Side-chain edits in a minibinder against a Sphaerospermopsis DUF6572 protein

The site on this DUF6572 domain-containing protein from Sphaerospermopsis posed a mixed chemical problem: strand backbone needing hydrogen-bond partners lay among aliphatic, aromatic and acidic side chains. A 66-residue minibinder approached it with a helix, a strand and a long loop. All structures and effects on binding were computed, and none was tested experimentally.

Target sequence: MSVENPEIIDAVIYNSEEQKIGLVIIVSKHWNEYDDILDLLNNKINMYVYFVQSKQLEETYPEYNPNTVFFQIESIEKPPLYFIEGIEDFNKQLKQYNLYIEIGSN

Starting binder: QEEEEEKRRRRILRRLRKRLAKKNGKGGKWELIATRPRIRVPTDEDEDEDEEEPLRALPKFLNLLQ

Backbone model:
């Protein structure tokens, strides 16, 4: 399970040039196959924030001293426009925390 | 059903790996360093305190539904 399991980071990517860690969320079903995808994403994002704020990221990966942490959504299909626009708007709020969410290319 | 979901997950991971490799061929420095690390949740004693504090903090970051 992927987005349905909030207690697991689906994947972790790192860019050594920019010194940033990406925590990946996988959406493995089509958007309309979930009854509650926005609630699942909220729970997943909240747990990723907890992973960072509780210092577990730096405890687990001490060798990767990143300047920035971001979340990346990787889905089987392109997310709907309302979600893409919602993420863009939410990122304006996240900037003050040195955090952002991006949608991966399909 | 779970086998099909796992196949879709693996396909997504293959696409991610290919995209990172393509970026690396253009001078990027990306790596996939882990899959499925666990987030530790608090113990019983910690849960009592942490449950209240995490709930208060979480609404600050969740405006996606608006």
């Amino acid at each position: 399970m992927s987005v349905e399991n909030p207690e697991i980071i689906d994947a972790v990517i790192y860019n050594s040039e920019e010194q940033k860690i990406g925590l990946v969320i996988i959406v493995s079903k089509h958007w309309n196959e979930y009854d509650d995808i926005l609630d699942l994403l909220n729970n997943k994002i909240n747990m990723y924030v907890y992973f960072v704020q509780s210092k577990q990221l730096e405890e687990t990966y001490p060798e990767y001293n990143p300047n920035t942490v971001f979340f990346q959504i990787e889905s089987i299909e392109k997310p709907p426009l309302y979600f893409i626009e919602g993420i863009e708007d939410f990122n304006k709020q996240l900037k003050q925390y040195n955090l952002y969410i991006e949608i991966g290319s399909n | 059903q779970e086998e099909e979901e796992e196949k879709r997950r693996r396909r997504i991971l293959r696409r991610l790996r290919k995209r990172l490799a393509k970026k690396n061929g253009k001078g990027g420095k990306w790596e996939l360093i882990a899959t499925r690390p666990r987030i530790r949740v608090p113990t019983d004693e910690d849960e009592d305190e942490d449950e209240e504090e995490p709930l208060r903090a979480l609404p600050k970051f969740l405006n996606l539904l608006q």

Each step was compared with the parent sequence, the best design up to that point.

Step 1, L16M with P37S, was predicted to leave binding about unchanged. On the binder's helix, Met16 rested against target Ile13, Val24 and Glu74, which leucine had only grazed. On its strand, Ser37 kept the backbone hydrogen bond to target Ile9 but traded proline's nonpolar contacts for a hydrogen bond to target Tyr61. The parent sequence was retained.

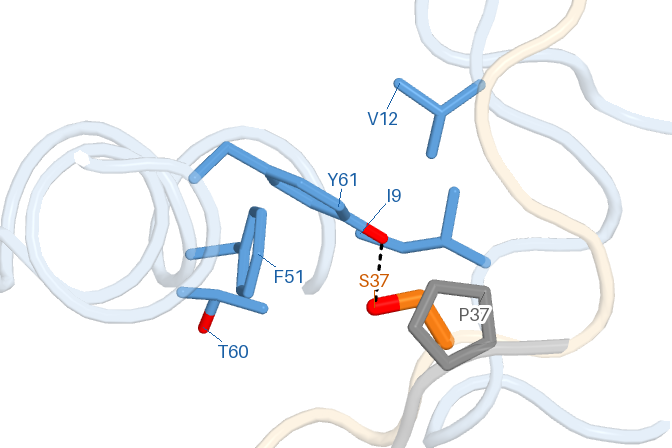
P37S near target Ile9, Val12 and Tyr61, with the old side chain gray, the new one orange and target residues blue. Each close-up shows one of several predicted models, with close polar atoms joined by dashes; the text follows the consensus of the predictions, so the two can differ.

Step 2 combined R11Q, I12L, P37D and R40E and was expected to hurt. Binder Leu12 kept isoleucine's partners, and position 11 lost only a faint contact. Binder Asp37 gave up proline's packing for a hydrogen bond to target Tyr61, while Glu40 in the loop lost arginine's salt bridge to target Glu59. No single cause was isolated, and the edits were dropped.

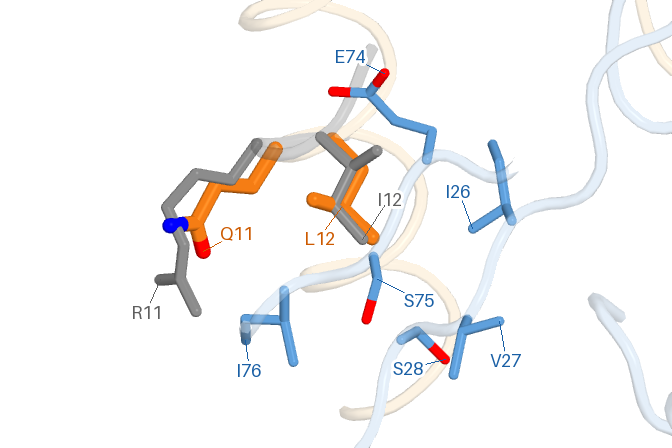
I12L and R11Q with target Ile26, Ser28, Glu74 and Ile76.

In step 3, R8N, R11I, I12Y and I39L were predicted to weaken binding greatly and were discarded. Binder Asn8 lost arginine's salt bridge to target Glu33, and Tyr12 no longer contacted target Glu74 or Ser75. In the loop, binder Leu39 stayed against target Ile9, Met47 and Phe51 but lost Tyr50. Altered side-chain shapes may have disturbed both regions.

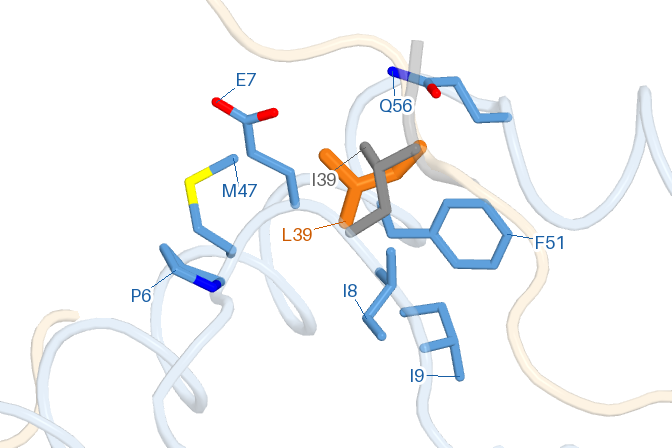
I39L among target Glu7, Ile9, Met47 and Phe51.

Step 4 introduced R11I and R19H, which were predicted to be harmless but offered no gain and were not kept. Binder position 11 remained peripheral. Binder His19 hydrogen-bonded to target Ser105 but lost arginine's bonds to target Gln72 and Glu74, suggesting that this salt bridge was dispensable.

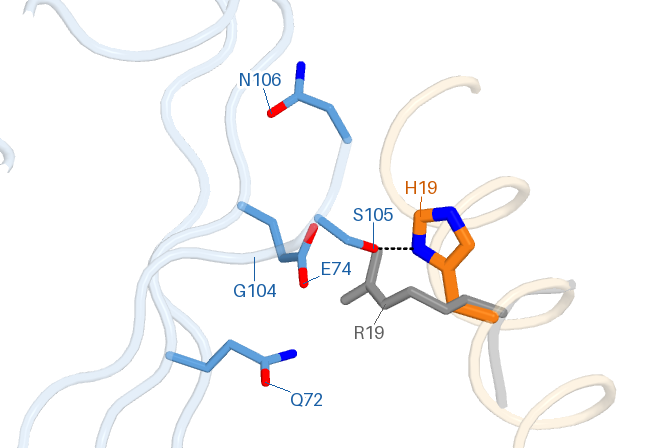
R19H beside target Gln72, Glu74 and Ser105.

With R15Y, T35H, I39R and L58Y in step 5, the modelled interface deteriorated severely. The binder shifted, and its Tyr15, His35 and Arg39 had no lasting target contacts, although Tyr58 made new backbone hydrogen bonds. Placing a charge where binder Ile39 had met hydrophobic side chains was a plausible cause. The parent sequence stood.

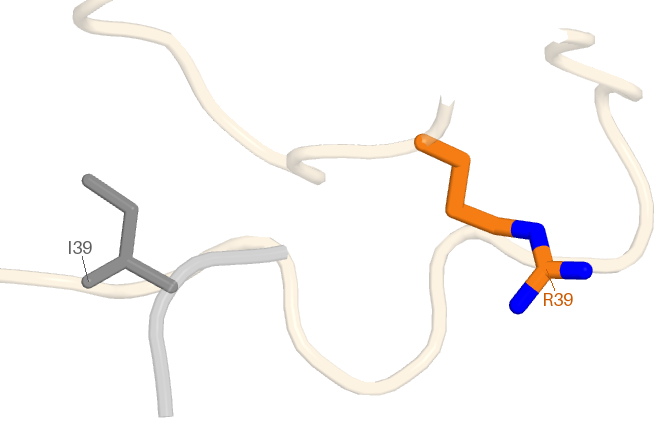
I39R with the old binder laid onto the new pose and no target residue near enough to draw.

The step 6 variant, K29S with R36Q, was expected to be a weaker binder and was set aside. Both binder positions kept their backbone hydrogen bonds, but Ser29 lost lysine's contact with target Glu17, perhaps giving up a favorable positive charge near that acid. Binder Arg15 also lost its bond to the backbone of target Ser75.

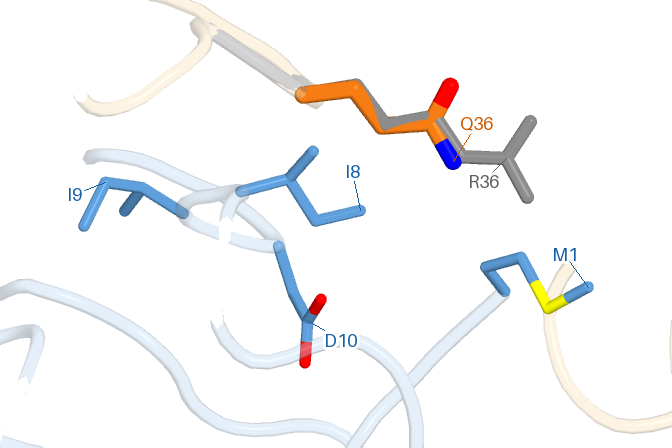
R36Q alongside target Ile8, Ile9 and Asp10.

Step 7 joined K29S, T35P, R40N and F61Y, a set predicted to be harmful. Binder Tyr61 moved from target Phe90 to the surface around Tyr50, Ser29 hydrogen-bonded to target Glu17, and Asn40 lost the salt bridge to target Glu59. Binder Ala34 lost its backbone pairing with target Val12, possibly because the adjacent proline distorted the strand. None was carried forward.

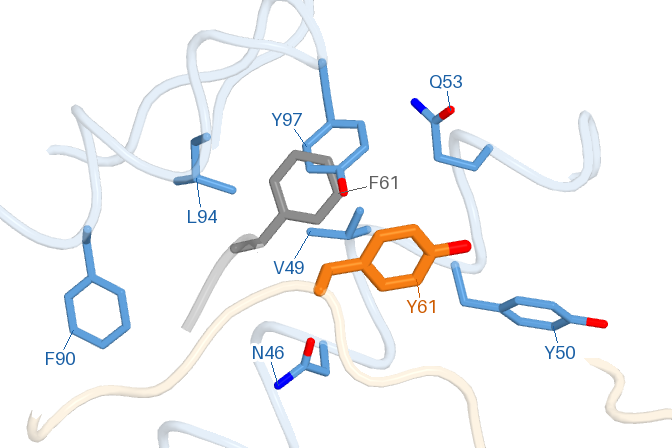
F61Y near target Asn46, Val49, Tyr50 and Tyr97.

For A34L, T35H, R36F and L62Y in step 8, little change in binding was predicted, and the parent sequence remained. Binder Leu34 and Phe36 lost the backbone hydrogen bonds to target Val12, Ile9 and Asp10. New contacts, including binder Phe36 with target Met1 and binder Tyr62 with target Leu38, may have compensated.

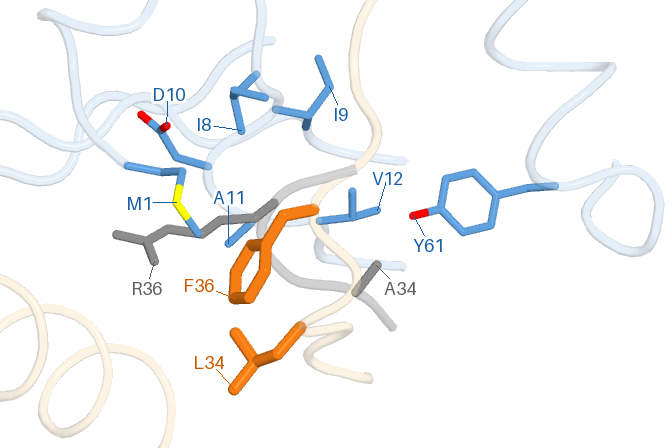
R36F and A34L with target Met1, Asp10, Ala11 and Val12.

Step 9, I12M with R19K, was predicted to strengthen binding and became the parent sequence. Binder Met12 touched the same target residues as isoleucine, including Ile26 and Ile76, while Lys19 kept only the salt bridge to target Glu74. Between them, binder Leu16 settled against target Val24 and Glu74. Flexible methionine may have seated the helix better, but neither edit was tested alone.

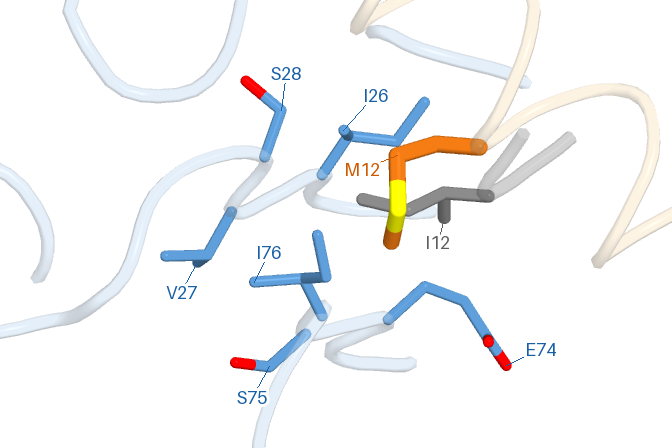
I12M among target Ile26, Ser28, Glu74, Ser75 and Ile76.

L16A and F61K, in step 10, were expected to hurt badly and were rejected. The variant could not be placed reliably on the target, so its contacts were unknown. In the parent sequence, binder Leu16 had covered target Val24, and Phe61 had lain against target Ile45, Phe83, Ile87 and Phe90. Removing either hydrophobic side chain could have contributed.

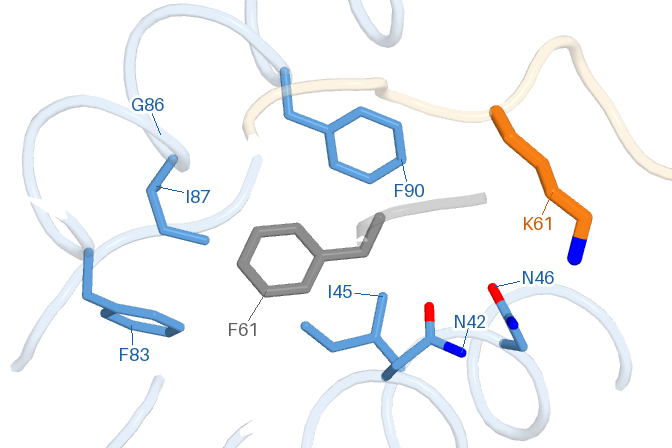
F61K laid onto the earlier design's pose, near target Ile45, Phe83, Ile87 and Phe90.

Step 11 brought R9N, K19Y, K29Q and P42L, and the modelled interface deteriorated. Binder Tyr19 lay against target Gly104 and Ser105 without the salt bridge, and Leu42 loosened proline's contact with target Tyr50. Binder Gln29 kept lysine's contacts but not its charge, while Asn9 reached target Met1. The causes could not be separated, and the edits were dropped.

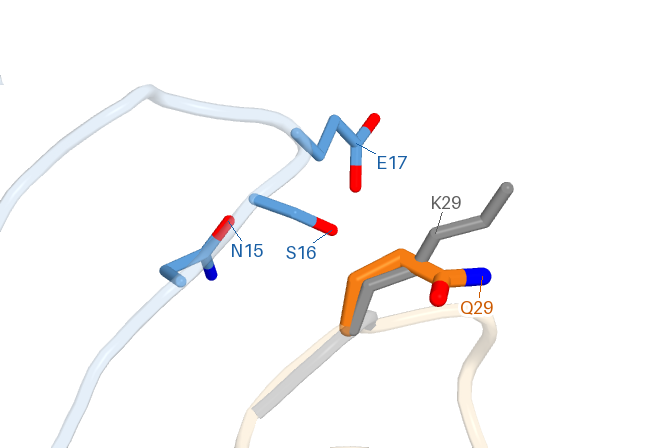
K29Q beside target Asn15, Ser16 and Glu17.

The step 12 edits, R40E and L62M, were predicted to be neutral and were not adopted. Binder Met62 stayed on target Asn42 but left Leu38. Binder Glu40 kept its backbone hydrogen bond to target Gln56 while losing the salt bridge to Glu59, so this charge reversal probably did not explain step 2 by itself.

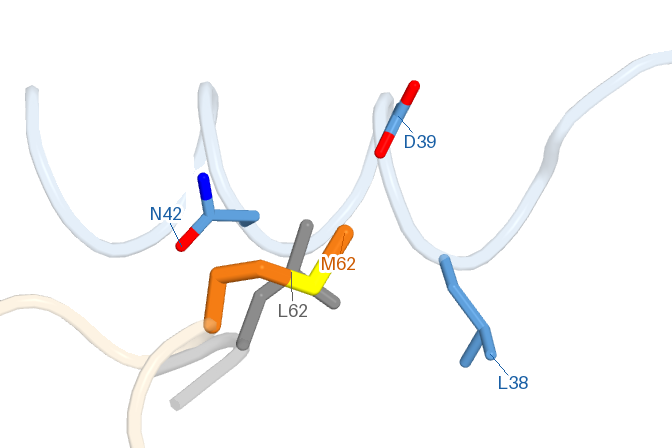
L62M near target Leu38, Asp39 and Asn42.

In step 13, R9Y and E31H were expected neither to help nor to hurt, leaving the parent sequence in place. Binder Tyr9 lay against target Ile26 and hydrogen-bonded to the Asp10 backbone, whereas arginine had made little contact. Binder His31 kept its backbone pairing with target Tyr14 but lost the hydrogen bond to target Tyr64, possibly offsetting a gain.

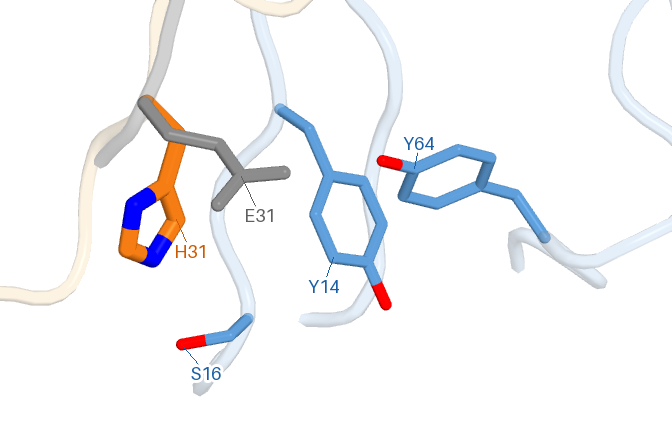
E31H with target Tyr14, Ser16 and Tyr64.

Step 14, P37R with L65V, left predicted binding much the same and was not kept. Binder Arg37 preserved the backbone bond to target Ile9 and exchanged contact with Val12 for Phe51, Thr60 and Tyr61. Binder Val65 added target Tyr82. As in step 1, position 37 appeared to accept a polar side chain.

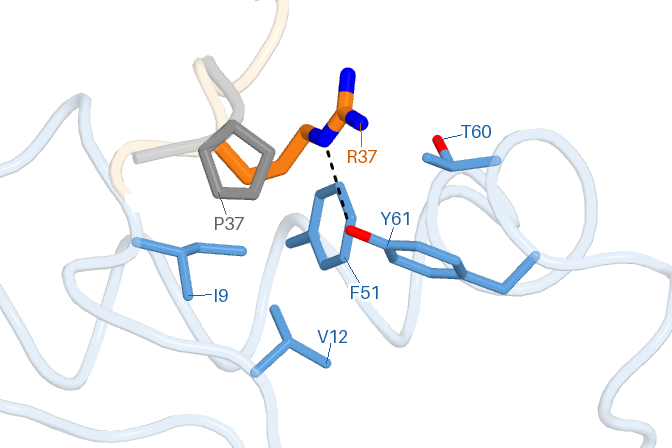
P37R among target Ile9, Phe51, Thr60 and Tyr61.

R38K and L55Y in step 15 were predicted to be harmless, without displacing the parent sequence. Binder Lys38 lost arginine's salt bridge to target Glu7, and Tyr55 stayed on target Tyr50 while exchanging neighboring contacts. Neither loop position seemed demanding.

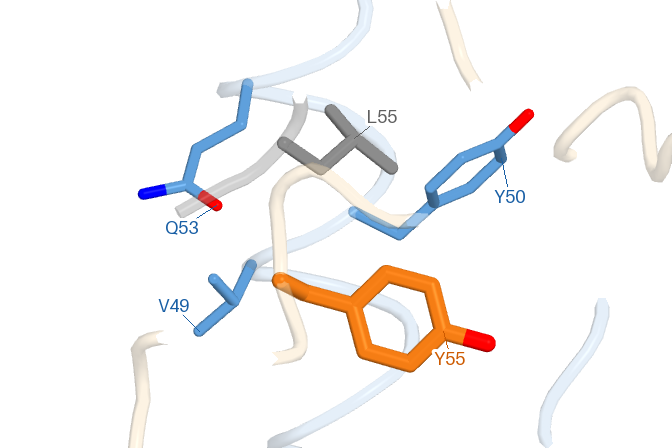
L55Y near target Val49, Tyr50 and Gln53, with the old binder laid onto the new pose.

Step 16 combined R9Y, T43V, F61E and L62F, and the modelled interface improved, making this the parent sequence. Binder Tyr9 again engaged target Asp10 and Ile26, while Val43 made no lasting contact. The loop rearranged: binder Glu61 left the target, Phe62 met target Tyr50, and Leu65 took over target Phe90. Credit could not be assigned to any single edit. Binder Phe61 was replaceable here, which cast more suspicion on L16A in step 10.

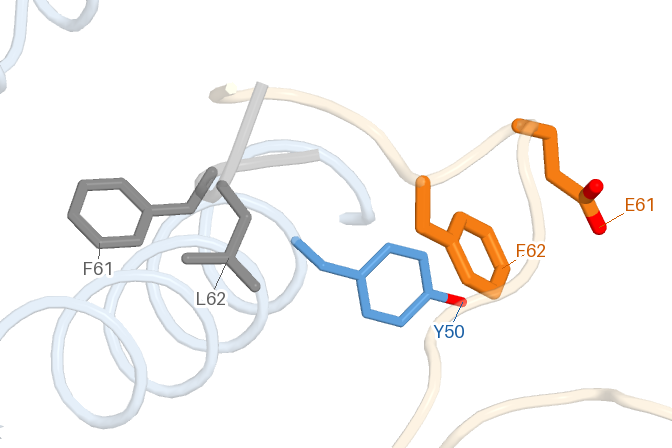
L62F and F61E with target Tyr50, the old binder laid onto the new pose.

Step 17 tried R11V, E31Y, V41G and F62W, with no appreciable change in predicted binding. Binder Trp62 spread from target Tyr50 onto Val49, Gln53 and Tyr97, but Gly41 lost target Met47 and Tyr31 lost the hydrogen bond to target Tyr64. These effects may have cancelled, and the edits were not kept.

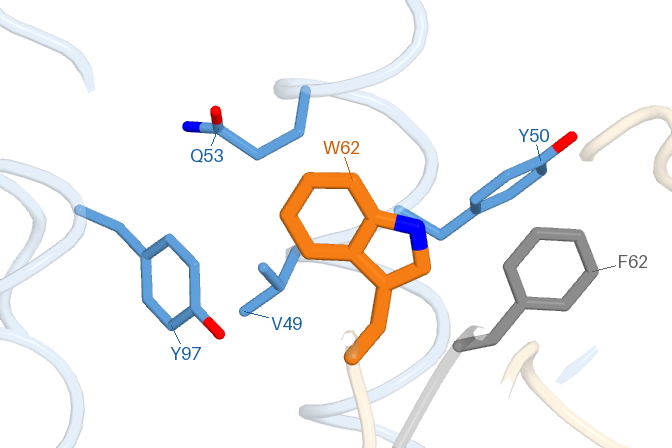
F62W against target Val49, Tyr50, Gln53 and Tyr97.

The best design came from step 16 and carried R9Y, I12M, R19K, T43V, F61E and L62F. It was expected to be a stronger binder than the starting design, and its interface was modelled with confidence.

Final binder: QEEEEEKRYRRMLRRLRKKLAKKNGKGGKWELIATRPRIRVPVDEDEDEDEEEPLRALPKEFNLLQ

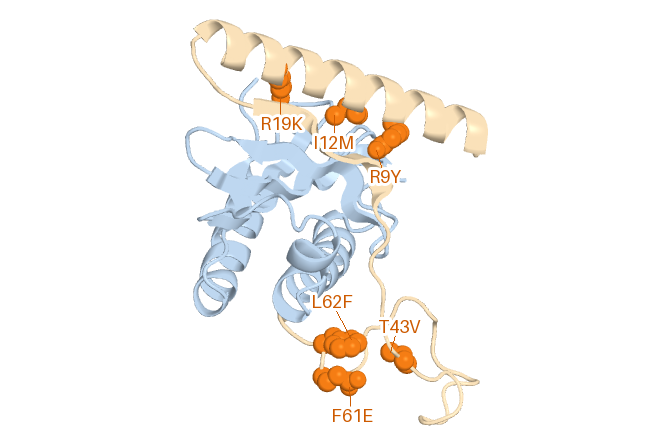
The final complex, with the target pale blue, the binder pale orange and side chains that differ from the start as orange spheres.

Because edits always came in groups, the preferences at individual positions remained inferences. The predictions favored a binder whose backbone, from positions 29 to 39, paired with the target between Glu7 and Ser16. Along that stretch, binder Trp30 and Ile33 supplied hydrophobic contacts but were never varied. Every variant lacking binder Lys29 was predicted to be weaker, and both lacking Ile39, which lay against target Ile9, Met47 and Phe51, much weaker.

On the binder's helix, the predictions favored Tyr9 and flexible, nonpolar Met12 over target Ile26, leucine or methionine at 16 over target Val24, and Lys19 near target Glu74. In the loop, they favored an aromatic residue at 62 against target Tyr50, while the salt bridges from binder positions 38 and 40 appeared optional. They argued against alanine at binder position 16, bulky tyrosine at 12, proline at 35 and a charge at 39.